Mutating a nanobody against the loader and inhibitor of G40P protein

The target is the loader and inhibitor of G40P protein: MDSTEIISQLIQRRKDLHPDDPAIQEIWNEMVEVLKDNEEKTISLFNSSSKEELYWLSEIFEDLSFEFQSKKLIDCLLELQEKSPDIDMEDDILYAKESMNNDQ

The starting nanobody, numbered sequentially along its chain: EVQLVESGGGLVQPGRSLTLSCAASGFTGIPKVMGWYRQAPGKQRELVALIDDDKPYYADSVKGRFTISRDNAKNSIYLQMNSLRPEDTALYYCAKILLRGGYSGDEGYNYWGQGTQVTVSS

In silico complex, binder last:
């Protein structure tokens, strides 16, 4: 099953949980595991994601930034925010920037 | 600048109702998760209710009595508090809640209002 299909299923599972449910962390960990090995596929996925998908994916932006340590990822996220300013992901992108090693 | 401004607190008798309001400003988008916490004297601040997109969640102690709602056009949330009890007496805080990575304390990433006092007394 390709990573786009897996991520779509994980988003659906995340949507169905109450926000205080500890199982949410497991879903976040699974999303990161699926994406962390391929930055270009991750960026491609984010660029093709709908606003609804970005609403949920923004929750792992910080984790992926920590894994990739990549200015390319940060540039992608900033562009997504500019294209979709009505999605509340400004803080998630701030923390993604802050999770980079750091003397940037 | 980000601001959360609560209103609607007051002194009420047990069994009565009260509606709290919180107006949010300075956020770029419509906040994802907003909610209400409360802190009684000498106790830790606790979650009362939150709303994630359009899905509400309630602490067990208030289920069936309190209702959270949001109005995205006004960038506001509300807490309808029915059947109030003396145990509901607290300073009620509006929060913008960041649900991401279970790393660090839940509340350390929240934005907070200054609080509105609710006192339930005979």
């Amino acid at each position: 099953m390709d990573s786009t299909e897996i991520i779509s299923q994980l988003i659906q599972r995340r949507k169905d949980l109450h926000p205080d449910d500890p199982a949410i962390q497991e879903i976040w960990n699974e999303m990161v595991e699926v994406l962390k090995d391929n930055e270009e596929k991750t960026i491609s996925l984010f660029n093709s994601s709908s606003k609804e998908e970005l609403y949920w994916l923004s929750e792992i932006f910080e984790d992926l930034s920590f894994e990739f340590q990549s200015k390319k990822l940060i540039d992608c996220l900033l562009e997504l925010q500019e294209k979709s300013p009505d999605i509340d992901m400004e803080d998630d992108i701030l923390y993604a920037k802050e999770s980079m090693n750091n003397d940037q | 600048e980000v601001q959360l401004v609560e209103s609607g607190g007051g002194l009420v008798q047990p069994g009565r109702s009260l509606t709290l309001s919180c107006a949010a400003s300075g956020f770029t988008g419509i906040p994802k998760v907003m909610g209400w916490y409360r802190q009684a004297p000498g106790k830790q601040r606790e979650l009362v209710a939150l709303i994630d997109d359009d899905k509400p969640y309630y602490a067990d102690s208030v289920k069936g009595r309190f209702t959270i709602s949001r109005d995205n056009a006004k960038n506001s949330i509300y807490l309808q508090m029915n059947s109030l009890r003396p145990e509901d007496t607290a300073l009620y805080y509006c929060a913008k809640i960041l649900l991401r990575g279970g790393y660090s304390g839940d509340e350390g990433y929240n934005y907070w209002g200054q609080g509105t006092q609710v006192t339930v007394s005979s």

All structures and binding outcomes here are computed predictions, with no experiments behind them.

Q: What does K32V do in the nanobody's CDR1 loop?

A: It is expected to hurt. A long, positive side chain becomes short and hydrophobic, but neither version can be placed reliably on the target, so contacts cannot explain the result.

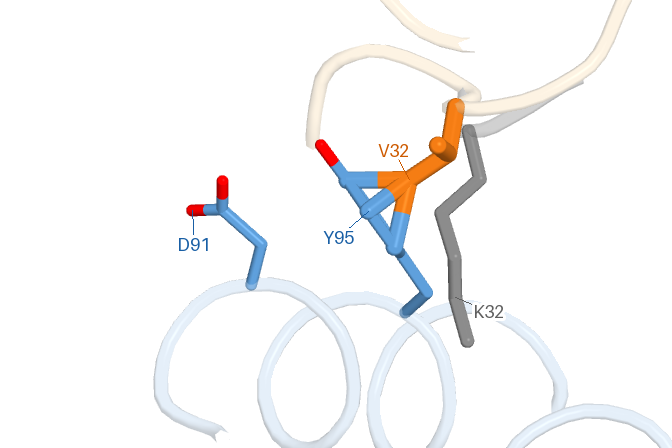
K32V near target D91 and Y95, with the old side chain overlaid in gray, the new one orange and target residues blue. The close-ups each come from a single predicted structure, whose polar contacts are dashed; the text counts only contacts that most of the models share.

Q: What about L98V+G102S, in CDR3 of the starting design?

A: This candidate is predicted to bind worse. It shortens a hydrophobic side chain and replaces a flexible glycine, again with no dependable pose to interpret.

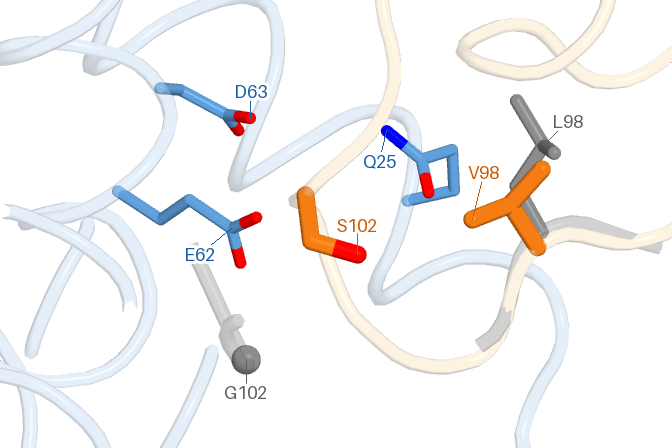
L98V+G102S, old and new overlaid, with target Q25, E62 and D63.

Q: How does P31L+L98T fare?

A: The modelled interface deteriorates, and the starting design stays. CDR1 loses a rigid proline and position 98 turns polar, but the binding geometry remains too uncertain to suggest a cause.

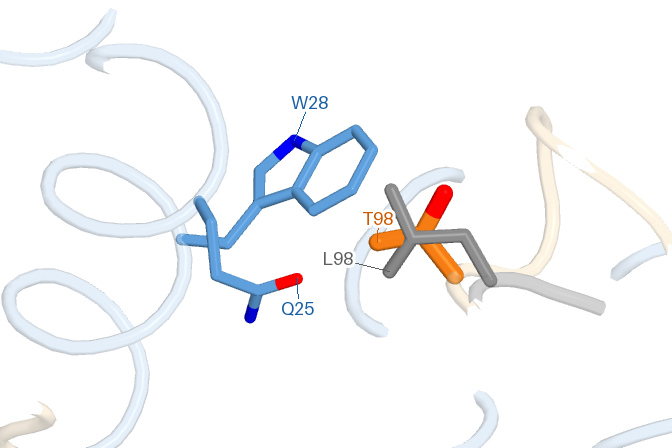
L98T, old and new overlaid, with target Q25 and W28.

Q: What happens with L98I+L99R in CDR3?

A: The modelled interface improves, making this the best design so far. A credible pose emerges, with binder I98 against target Y95 and binder R99 against target W28. Both side chains offer hydrocarbon surface to aromatic rings, which may outweigh R99 lying near the target's similarly charged R14. Neither mutation can be credited alone.

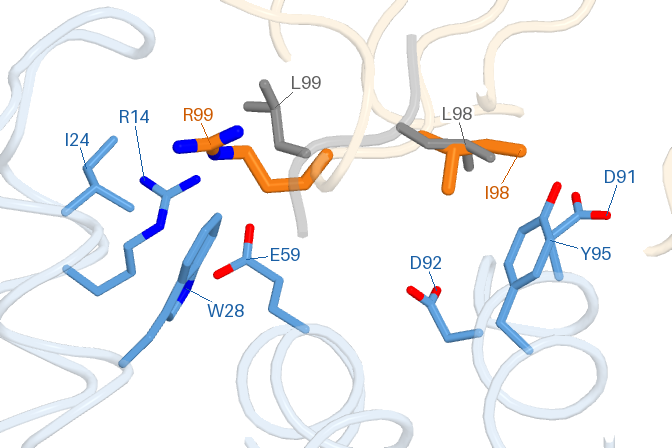
L98I+L99R with target residues including R14, W28 and Y95.

Q: With that pair carried forward, what does Y109L do?

A: Predicted binding is worse. Binder Y109, in CDR3, only grazes target Y95, yet with leucine the pose becomes uncertain. So light a contact explains little; perhaps the tyrosine supports the loop's shape.

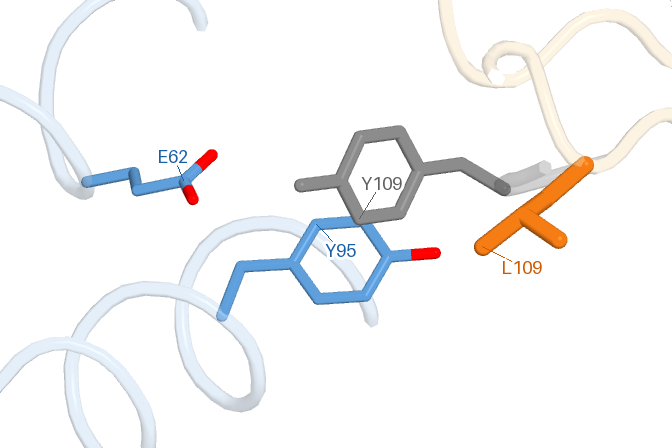
Y109L with target E62 and Y95.

Q: How does G29R in CDR1 compare?

A: Predicted binding is about unchanged, so glycine stays. Where glycine brushes target P85 and D86, arginine rests against target Q81 and D88, hydrogen-bonds to the P85 backbone and forms a salt bridge with E90. Binder K32 and D52 also gain contacts, but binder R99 leaves target W28, which may offset the gains.

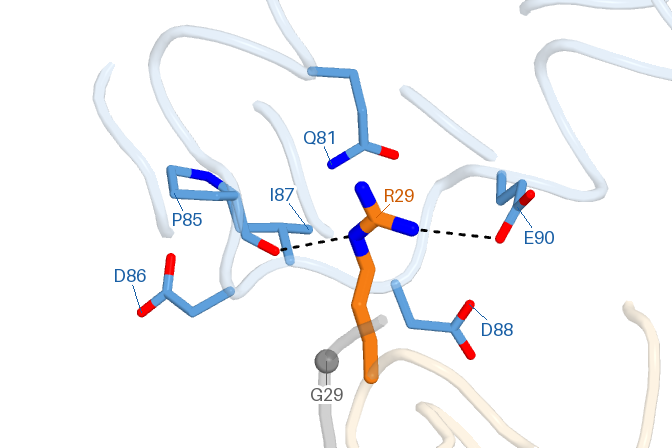
G29R with target Q81, P85, D88 and E90.

Q: What comes of P31L+D106N?

A: The pair is expected to hurt, and the pose is no longer reliable. Beforehand, binder P31 only skims target D88, and binder D106 in CDR3 has no steady partner. Both candidates containing P31L fare poorly, hinting that proline shapes CDR1, though neither isolates it.

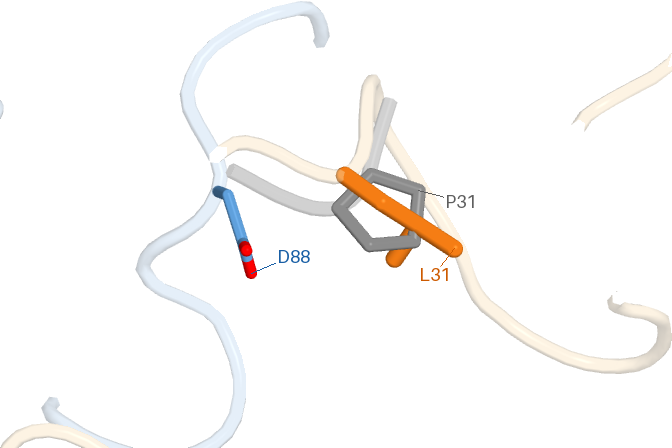
P31L beside target D88.

Q: And K96F+R99K in CDR3?

A: This candidate is predicted to bind far worse, with no trustworthy pose. Binder K96 forms salt bridges with target D88 and D91, which phenylalanine cannot do. Losing them is a plausible cause, although lysine at 99 may also be a poor substitute for arginine against target W28.

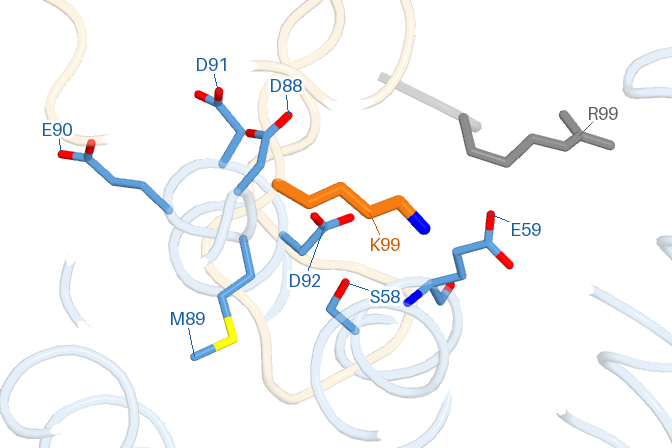
R99K laid onto the earlier pose, with target residues including S58, E59, D88 and D91.

Q: What does G29S+D52E do across CDR1 and CDR2?

A: The modelled interface improves greatly, giving a new best design so far. Serine fits against target D86, I87 and D88, where glycine made little contact, and binder K32 gains a hydrogen bond to the target D88 backbone. Binder D52 hardly reached target W56, whereas the longer E52 lies against target P19 and W56 and forms a salt bridge with R14. That extra reach may compensate for the negative target E59 nearby, though the two mutations' shares are unknown.

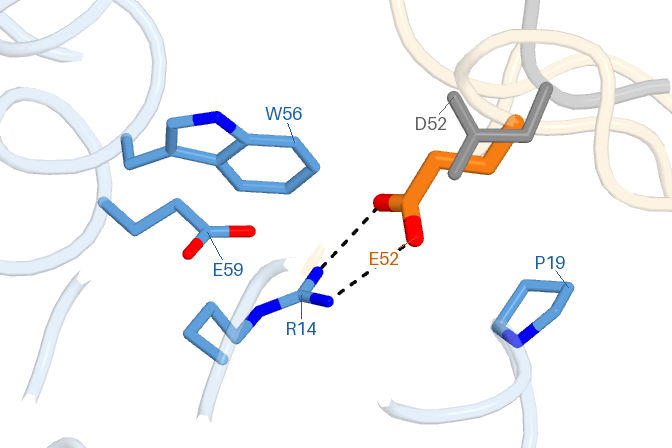
D52E among target R14, P19, W56 and E59.

Q: Building on that design, how does S29K+R100T do?

A: It is expected to hurt. Lysine keeps serine's neighbours and adds a salt bridge to target E90 and a hydrogen bond to the P85 backbone. However, binder R100 had bridged target E62 and E98 while leaning on Y95, and threonine offers only a hydrogen bond to E62. Binder Y103 also loses packing against target D21, P22 and I24. These losses seem to outweigh new contacts elsewhere in CDR3.

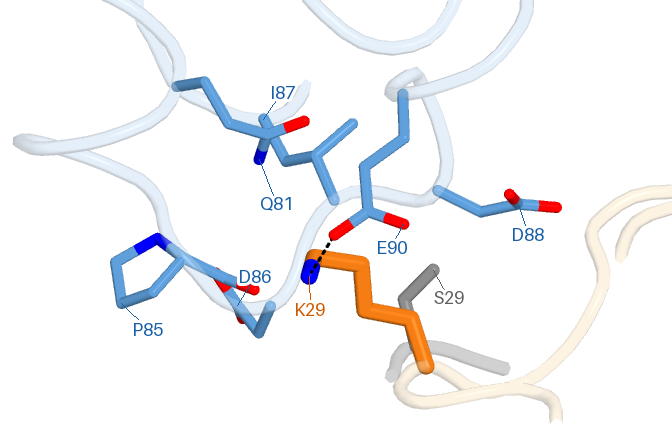
S29K with target P85, D86, I87, D88 and E90.

Q: What is the effect of D53A+I98L?

A: The modelled interface deteriorates. Alanine gives up binder D53's contact with target W56. Leucine still meets target Y95 and adds D91, but binder R100 loses its packing against target E62 and its salt bridge to E98. Either mutation could be responsible.

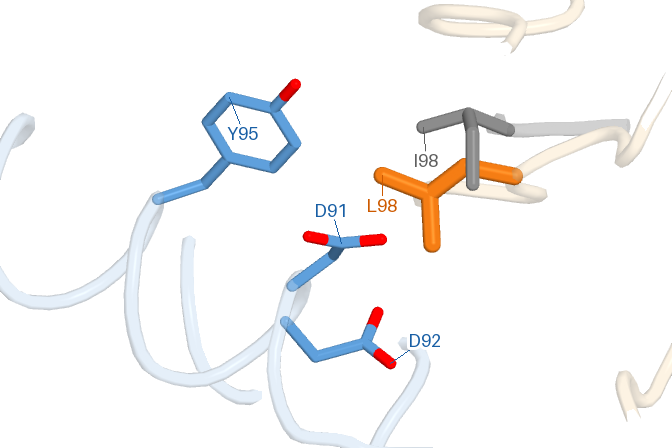
I98L with target D91, D92 and Y95.

Q: How about I30V+Y103R?

A: This candidate is predicted to bind worse. Binder position 30 makes little contact either way. Binder Y103, however, lies along the target from D20 to Q25, hydrogen-bonding to the D20 and D21 backbones. Arginine sits by target D63 and F66 instead, while binder I98 and R100 lose contacts, suggesting that CDR3 has shifted unfavorably.

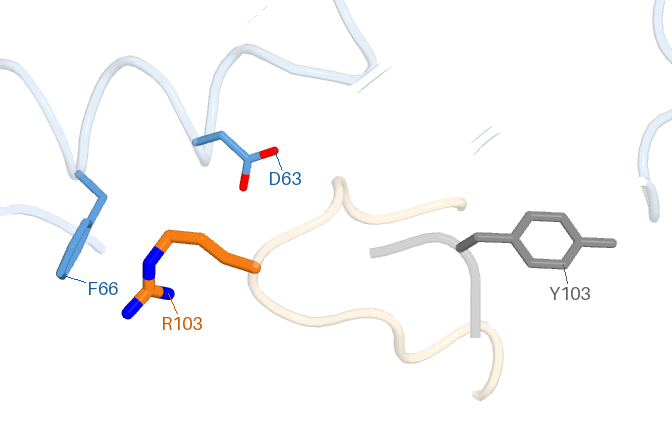
Y103R, old and new overlaid, with target D63 and F66.

Q: What if I98L+R99L restores the original leucines?

A: The reversion is expected to hurt. L99 touches target P19 and W28 and avoids repulsion from R14, but lacks arginine's hydrogen bond to the P19 backbone. L98 meets target D91 and Y95, and binder R100 again loosens its hold on target E62 and E98. Both I98L candidates show this, so isoleucine's branching near the backbone may help position R100.

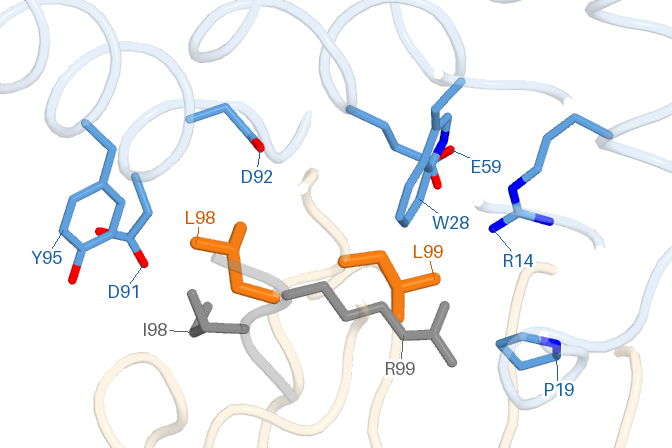
I98L+R99L with target R14, P19, W28, D91 and Y95.

Q: Where does K55R+R99M land?

A: The modelled interface holds roughly level, and the pair is not kept. Either residue at binder position 55 hydrogen-bonds to the target K15 backbone. Methionine nestles against target P19, W28 and E59, shedding both arginine's hydrogen bond and its repulsion. Other contacts come and go, and a positive charge at 99 appears dispensable.

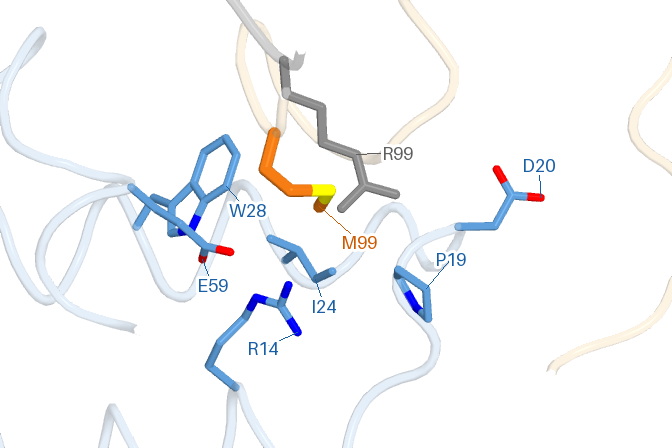
R99M with target R14, P19, W28 and E59.

Q: What follows from T28N+L50R?

A: Binding is predicted to weaken, despite added contacts from binder P56 and Y109. Asparagine preserves threonine's hydrogen bond to target E90. In CDR2, leucine sat against target P19, whereas arginine only brushes P19 and D20, so lost hydrophobic packing is the likelier cause.

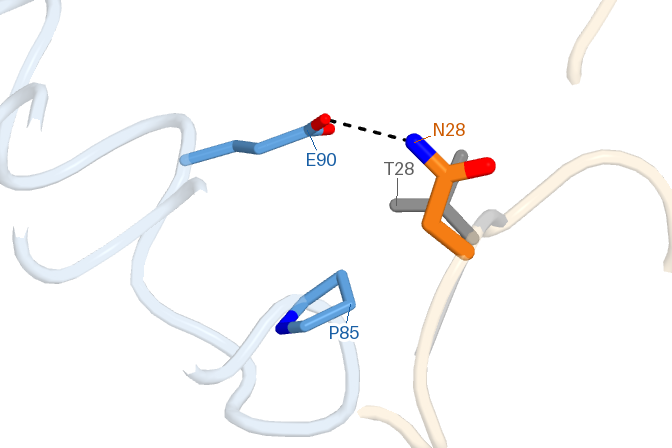
T28N with target P85 and E90.

Q: What does D53V do on its own?

A: It is expected to help, and it is kept. Aspartate contacted target W56, while valine rests against both Y55 and W56. A branched hydrophobic group probably suits these aromatic rings better than a charge does, and the alanine tried earlier may have been too small to reach them.

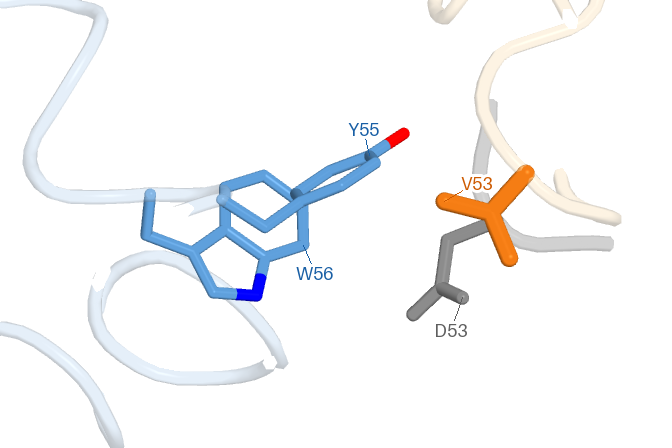
D53V beside target Y55 and W56.

The best design overall carries G29S+D52E+D53V+L98I+L99R and is predicted to bind far better than the start, with a confidently modelled interface: EVQLVESGGGLVQPGRSLTLSCAASGFTSIPKVMGWYRQAPGKQRELVALIEVDKPYYADSVKGRFTISRDNAKNSIYLQMNSLRPEDTALYYCAKIIRRGGYSGDEGYNYWGQGTQVTVSS

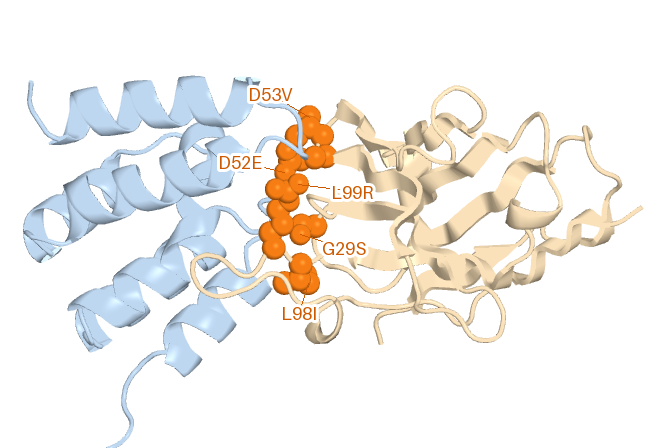
The final complex, with the target pale blue, the binder pale orange and the mutated side chains as orange spheres.

The predictions favor positive side chains facing the target's acidic residues: binder K32 at target D92, K96 at target D88 and D91, and R100 at target E62 and E98. They also favor hydrophobic packing on its rings, with binder L50 at target P19, V53 at target Y55 and W56, and I98 at target Y95. Binder position 99 accepts a long arginine or, apparently, methionine against target W28.

Around these, the favored binder has a glutamate at 52 reaching target R14, a small serine at 29 against the target's D86 to D88 loop, and hydrogen-bond donors at 28 and 55. Although much of the evidence comes from paired mutations, the predictions argue against removing the charges at binder positions 32, 96 and 100, putting arginine at 50 or leucine at 98, or replacing P31, Y103 and Y109.